A glutamate on a loop of the target, a putative restriction endonuclease domain-containing protein from Streptosporangiaceae, stood out among the largely nonpolar side chains around it. A nanobody of 116 residues was modelled against this site and mutated in successive rounds. Every structure and every verdict on binding described here was computed, not measured.

The target sequence was: MTVKKTPVRIERPAAHVIRTVLPGRPPFTVADLLRFPDDGNRYELFEGSLLVSPPPTPVHQLVVMRLVRLLEEAGGPELAPLPRINLHVGTADFLVPDVAVVPGVLAAGAEAAFAPRDVVLAVEVVSPHTRRRDRVMKPSAYADARIPFYWRVEPAEGPAVYVHELDGEGYRLVRRCEAGQVATVTAPFRASFDPAVLARPPA

The starting nanobody was: QVQLQESGGGLVQPGGSLRLSCAASGDIFNFIVMGWYRQSPGKQRELVATILSTGNANHVYSVKGRFTISRENAKNAWYLQMNSLKPEDTGVYYCHALPLRSPSSWGQGTQVTVSS

Residues are numbered sequentially along each chain, not by an antibody scheme. In the starting model the glutamate, Glu78, accepted hydrogen bonds from the binder's Tyr37 and His96. To one side, CDR2 covered the target's Pro103, Val105 and Val120 and reached Arg117 and Asp118. To the other, CDR1 and CDR3 met the target's Phe149, Pro188 and Phe189.

The first round made the mutation H59L in CDR2, where the histidine only grazed the target's Val105. It was predicted to diminish binding. Leucine made the same marginal contact, so the interface offered no clear explanation, and the starting design was kept.

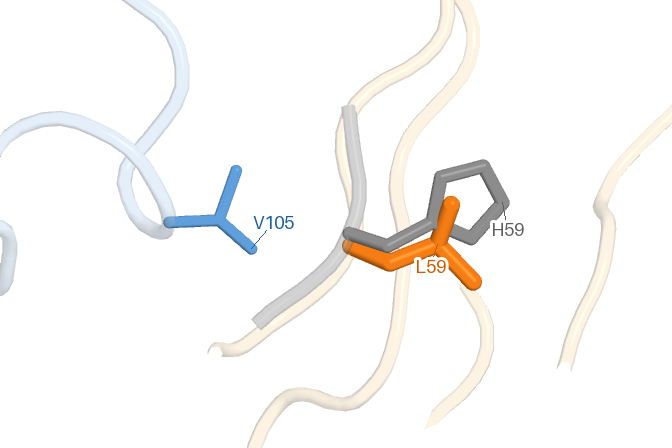
H59L beside the target's Val105, with the old side chain gray, the new one orange and target residues blue. In every panel, a dashed line is a polar contact in that particular model; a bond that most other predictions lack is treated as absent in the text.

Round two tested T50M, replacing a CDR2 threonine that lay lightly against the target's Glu78, Pro103 and Val105. The calculation strongly disfavored it, and the binder could no longer be placed reliably. A residue with little contact may still have little room, and the long methionine probably did not fit where the short threonine had.

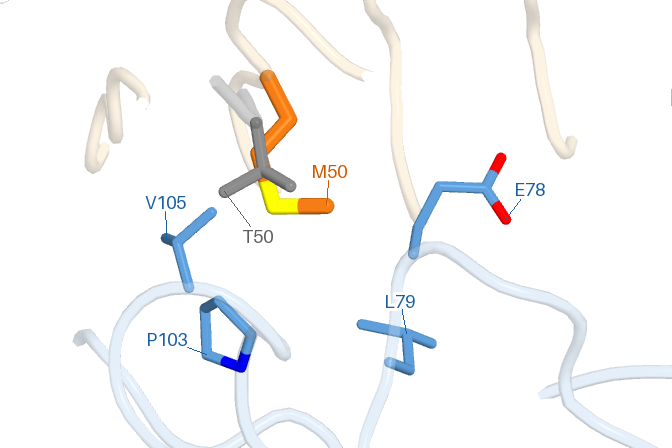
T50M among the target's Glu78, Leu79, Pro103 and Val105.

Round three combined L98W and R101Y in CDR3. Leu98 had rested on the target's Phe189, while Arg101 brushed Arg190. The variant was expected to be a much weaker binder. Trp98 spread over the target's Gly75, Gly76 and Phe189 and hydrogen-bonded to Glu78, Tyr101 bonded to Glu165, and Leu100 reached Phe149. However, the binder's Asn58 lost its hydrogen bond to the target's Asp118. The two aromatic groups may have gained their contacts by unsettling the far side of the interface.

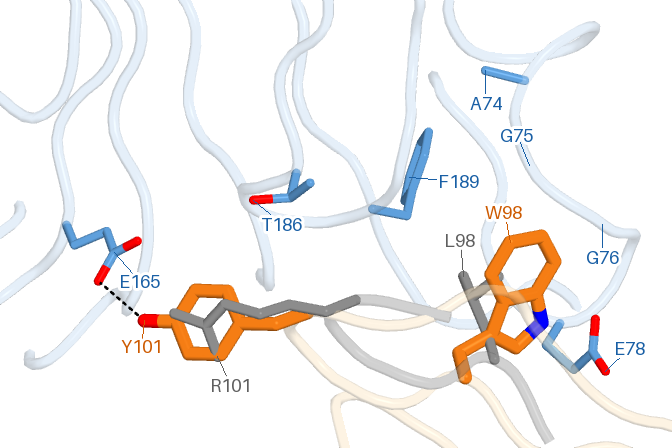
L98W and R101Y near the target's Gly75, Gly76, Glu78, Glu165 and Phe189.

In round four, F29S removed a CDR1 phenylalanine that had no lasting contact with the target. This was computed to be unfavorable. Serine made no steady contact either, but the binder's Tyr37 lost a hydrogen bond to the target's Glu78, even as Leu52, Asn56 and His96 gained contacts with the target's Asp118, Arg117 and Pro77, respectively. The effect was presumably indirect, through the way the binder sat.

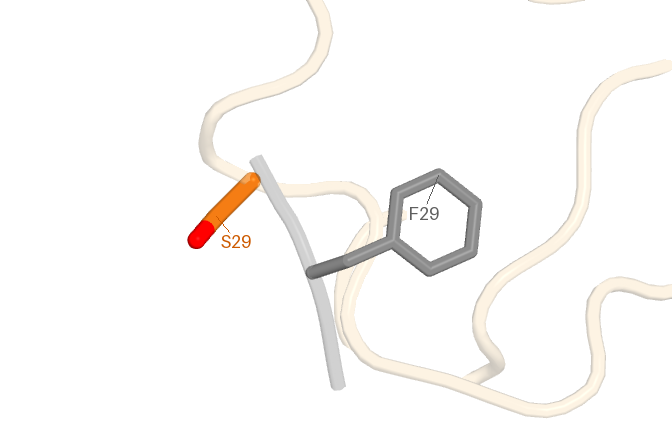
F29S, with the old binder laid onto the new pose and no target residue close enough to draw.

Round five paired L52Y with L100M. In CDR2, Leu52 had lain on the target's Pro103 and Val120; in CDR3, Leu100 had skimmed Thr186, Pro188 and Arg190. Predicted binding diminished sharply, and no dependable complex emerged. Tyrosine may have been too large for the nonpolar patch, though the methionine could also have contributed.

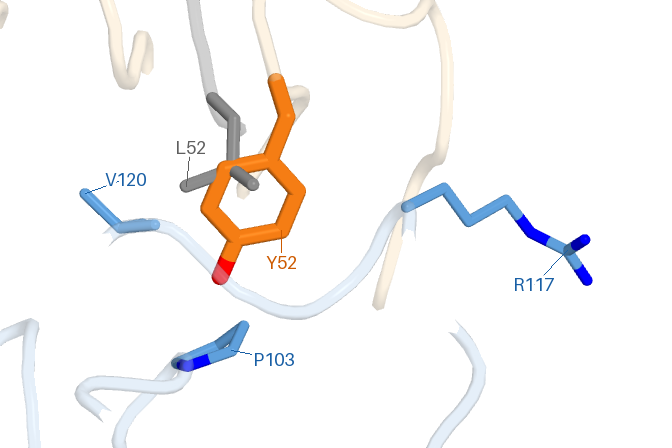
L52Y beside the target's Pro103, Arg117 and Val120.

Round six changed three CDR2 residues, with T50Q, L52A and N58D. Thr50 and Leu52 had both faced the target's Pro103, and Asn58 had touched Val105 and Leu106 while hydrogen-bonding to Asp118. The set was computed to be highly unfavorable, with the binder's position left uncertain. Each change was suspect: glutamine needs more room, alanine covers less surface, and aspartate would replace a hydrogen-bond donor with a negative charge beside Asp118.

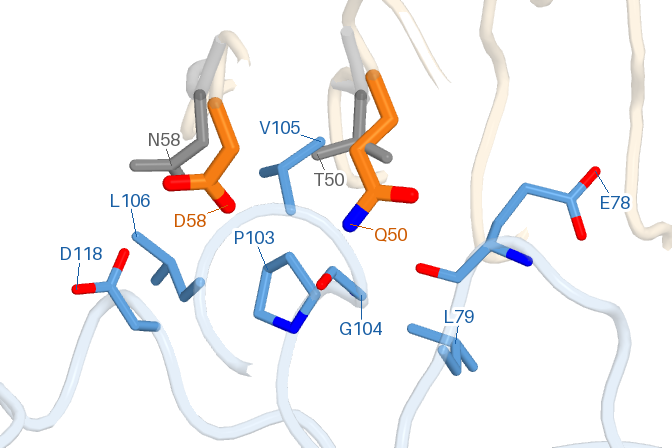
N58D and T50Q, laid onto the earlier pose, near the target's Glu78, Pro103, Val105, Leu106 and Asp118.

Round seven tried T50Y, at the threonine near the target's Glu78 and Val105, with P103E, at a CDR3 proline that had no regular partner. A far weaker binder was expected, and the model gave no trustworthy arrangement. Crowding at position 50 would agree with the methionine result, although the glutamate was not tested separately.

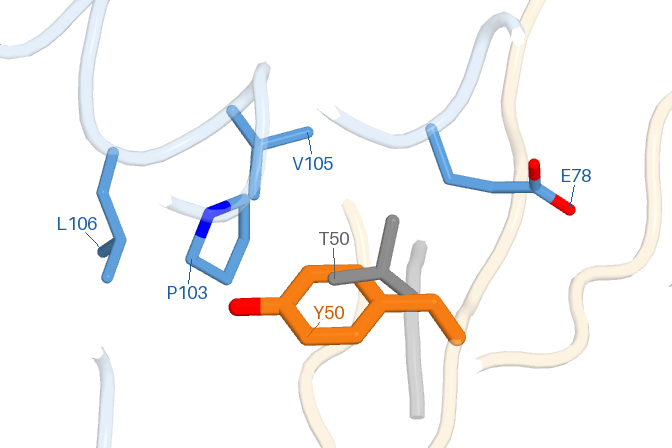
T50Y among the target's Glu78, Pro103, Val105 and Leu106.

Round eight brought together V33I, L98P and P103I. Val33 in CDR1 had touched the target's Glu78 and Leu79, Leu98 had touched Phe189, and the binder's own Pro103 had stood clear. The combination was predicted to boost binding and became the best design so far. With one more carbon, Ile33 also reached the target's Pro103. Pro98 left Phe189 for Gly75 and Glu78, while Ile103 made no steady contact. Elsewhere, the binder's Ile32 met Val120, Thr50 settled against Val105, and Pro99 formed a backbone hydrogen bond with Arg190. Fuller packing and a stiffer CDR3 were plausible causes, but no single mutation could be credited.

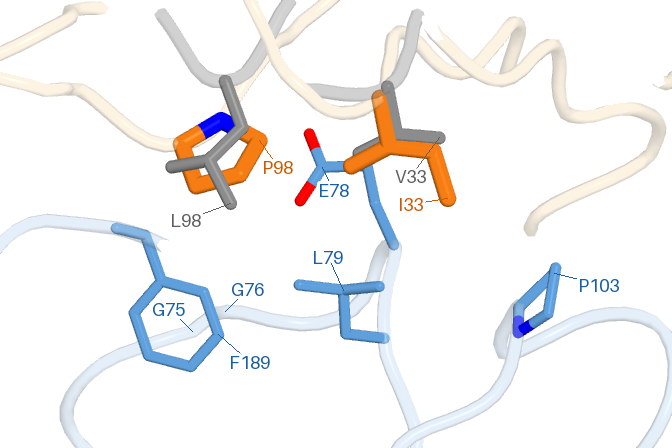
L98P and V33I with the target's Gly75, Glu78, Leu79, Pro103 and Phe189.

On this new background, round nine introduced I33L, M34F and L52S. Ile33 had contacted the target's Glu78, Leu79 and Pro103, Met34 had just reached Glu78, and Leu52 had covered Pro103 and Val120. The variant was heavily disfavored by the calculation and found no reliable placement. Serine probably left the nonpolar patch uncovered, and the two CDR1 changes may have spoiled the fit beside it.

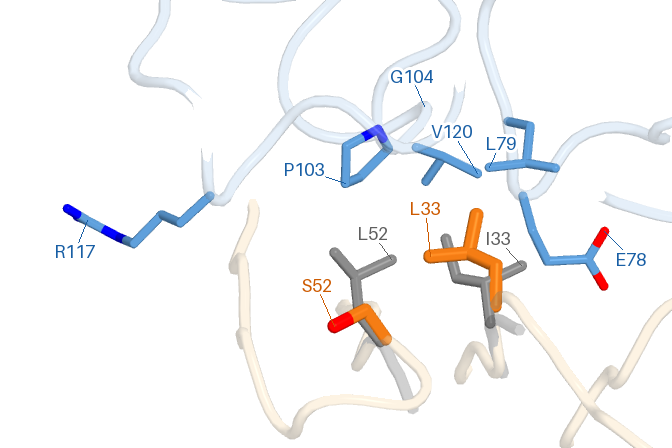
I33L and L52S, laid onto the earlier pose, near the target's Glu78, Leu79, Pro103 and Val120.

Round ten comprised T50I, N56V and L100I. Thr50 now sat against the target's Pro103 and Val105, Asn56 hydrogen-bonded to Asp118 and the Arg117 backbone, and Leu100 lightly touched Thr186 and its neighbors. Binding was predicted to diminish greatly, and the complex was poorly defined. Valine cannot make the side-chain hydrogen bonds of asparagine, which offered one likely reason, and the added bulk at position 50 offered another.

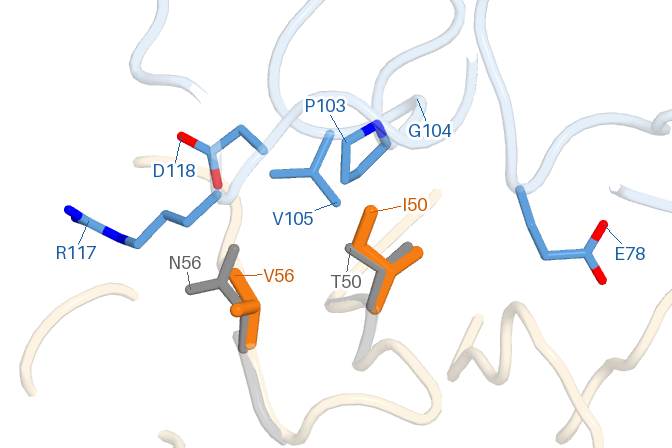
T50I and N56V, laid onto the earlier pose, near the target's Pro103, Val105, Arg117 and Asp118.

Round eleven joined F29S to L100R. Phe29 still had no steady partner, and Leu100 only skirted the target's Thr186, Pro188, Phe189 and Arg190. The pair was computed to be favorable and became the best design so far. Arg100 lay along Phe149 and Thr186, formed a salt bridge with Glu165 and hydrogen-bonded to the Thr186 backbone. Its own backbone bonded to Arg190 in place of Pro99, and the binder's Arg101 gained contact with Thr186. Arginine seemed well matched here, with a nonpolar stem for the aromatic ring and a charged tip for the carboxylate. It was the likelier source of the gain, since Ser29 stayed clear of the target and had been disfavored alone, though on a different background.

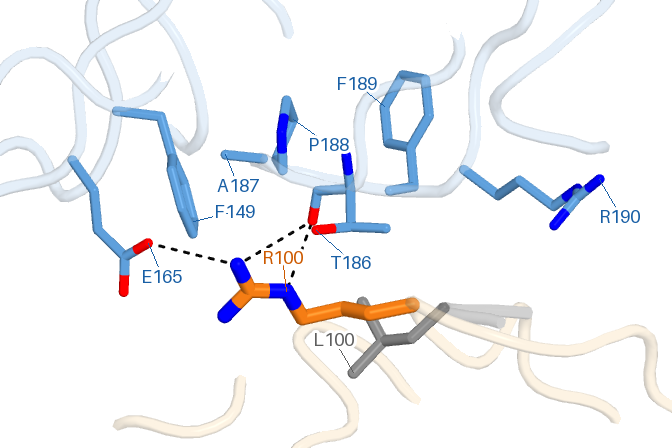
L100R among the target's Phe149, Glu165, Thr186 and Arg190.

With those mutations carried forward, round twelve applied I32L, I33V and N58E. Ile32 had touched the target's Phe149, Ile33 had spanned Glu78, Leu79 and Pro103, and Asn58 had bonded to Asp118. The result was expected to be a far weaker binder, with no convincing orientation. Valine at position 33 had supported a complex in the starting design, so suspicion fell more on the reshaped residue 32 and on repulsion between the binder's Glu58 and the target's Asp118.

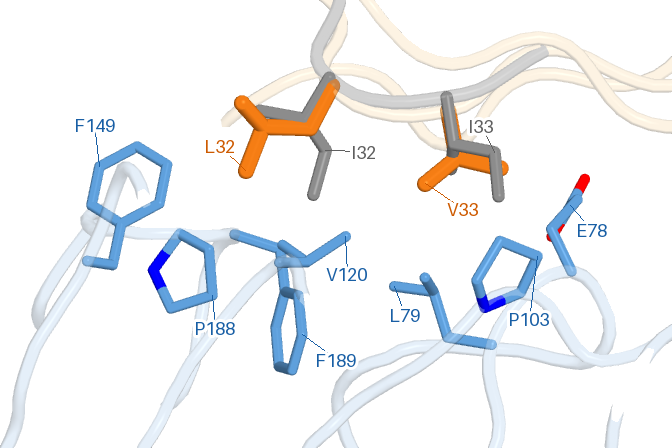
I32L and I33V, laid onto the earlier pose, near the target's Glu78, Leu79, Pro103, Val120 and Phe149.

The mutations of round thirteen were G35K, N58T and R100V. Gly35 had lain close to the target's Glu78, Asn58 against Val105, Leu106 and Asp118, and Arg100 against Phe149 and Glu165. The calculation strongly disfavored the trio and could not settle on a complex. Valine could not keep the salt bridge, threonine may have fallen short of Asp118, and lysine, despite a charge complementary to Glu78, may have lacked room.

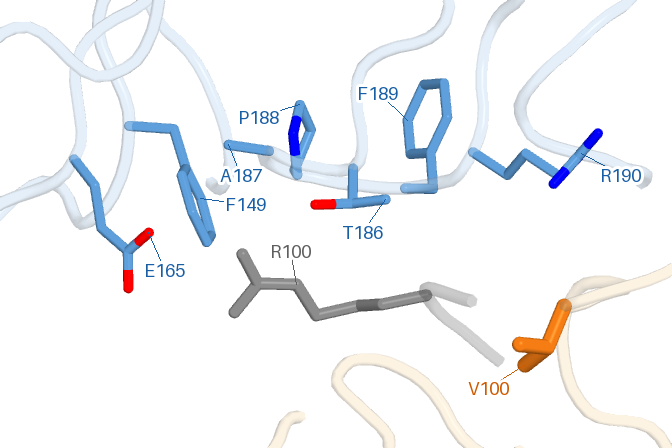
R100V, laid onto the earlier pose, near the target's Phe149, Glu165, Thr186 and Arg190.

Round fourteen placed leucine at three positions, through I32L, N58L and P99L. The old residues had, respectively, touched the target's Phe149, bonded to Asp118 and grazed Arg190. This was computed to be very unfavorable, leaving the binding mode unresolved. Leucine at position 58 might suit the target's Val105 and Leu106, but it offers Asp118 no hydrogen bond. Losing the proline may also have loosened CDR3.

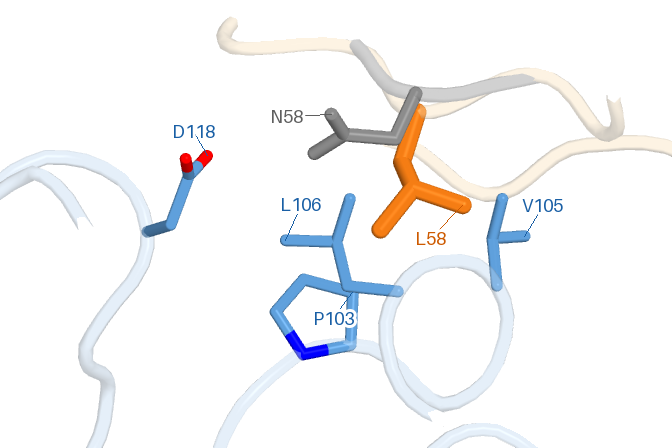
N58L, laid onto the earlier pose, near the target's Pro103, Val105, Leu106 and Asp118.

Round fifteen made the single mutation N30D, at a CDR1 asparagine with no persistent target contact. It was favored by the calculation and gave the best design so far. The aspartate also stayed clear of the target, so direct contacts did not account for the gain.

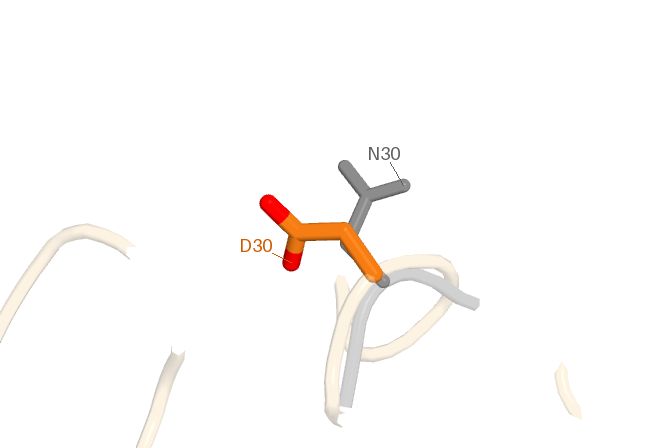
N30D, with no target residue close enough to draw.

Round sixteen added L52R and R100L to that design. Leu52 had covered the target's Pro103 and Val120, and Arg100 had engaged Phe149, Glu165 and Thr186. The exchange was predicted to diminish binding severely, and no credible complex remained. Leucine at position 100 gave up the salt bridge but had been tolerated earlier, so the charge placed on a nonpolar patch near the target's Arg117 was probably an important part of the loss.

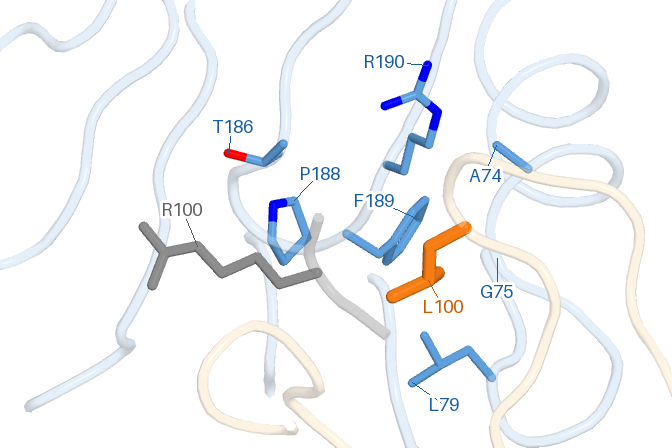
R100L, laid onto the earlier pose, near the target's Thr186, Pro188, Phe189 and Arg190.

The best design overall was that of round fifteen, carrying F29S, N30D, V33I, L98P, L100R and P103I. It had a confidently modelled interface and was expected to be a much stronger binder than the starting nanobody.

Its sequence was: QVQLQESGGGLVQPGGSLRLSCAASGDISDFIIMGWYRQSPGKQRELVATILSTGNANHVYSVKGRFTISRENAKNAWYLQMNSLKPEDTGVYYCHAPPRRSISSWGQGTQVTVSS

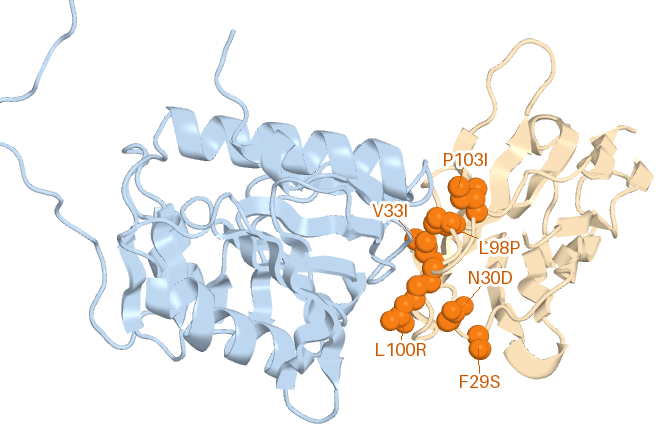
The final complex, with the target pale blue, the binder pale orange and the side chains that differ from the start as orange spheres.

Taken together, the predictions favored a binder that surrounded the target's Glu78 with hydrogen-bond donors, here Tyr37, His96 and the Ala97 backbone, none of them mutated, with a compact Pro98 alongside. They favored medium aliphatic side chains over the nonpolar surface: Ile32 on Val120 and Phe149, Ile33 on Leu79 and Pro103, and Leu52 on Pro103 and Val120, with framework Leu47 and Val60 by Val105. At the edges, they favored neutral amides at binder positions 56 and 58 for the target's Asp118, and arginine at position 100 for Phe149 and Glu165. Aspartate at position 30 was also preferred, for no evident reason.

The calculations argued against anything larger than threonine at binder position 50, against small, aromatic or charged replacements for Leu52, against acidic or nonpolar residues facing the target's Asp118, and against paired aromatics at positions 98 and 101. Most of these preferences came from combined mutations, so they are firmer as a pattern than as rules for single positions.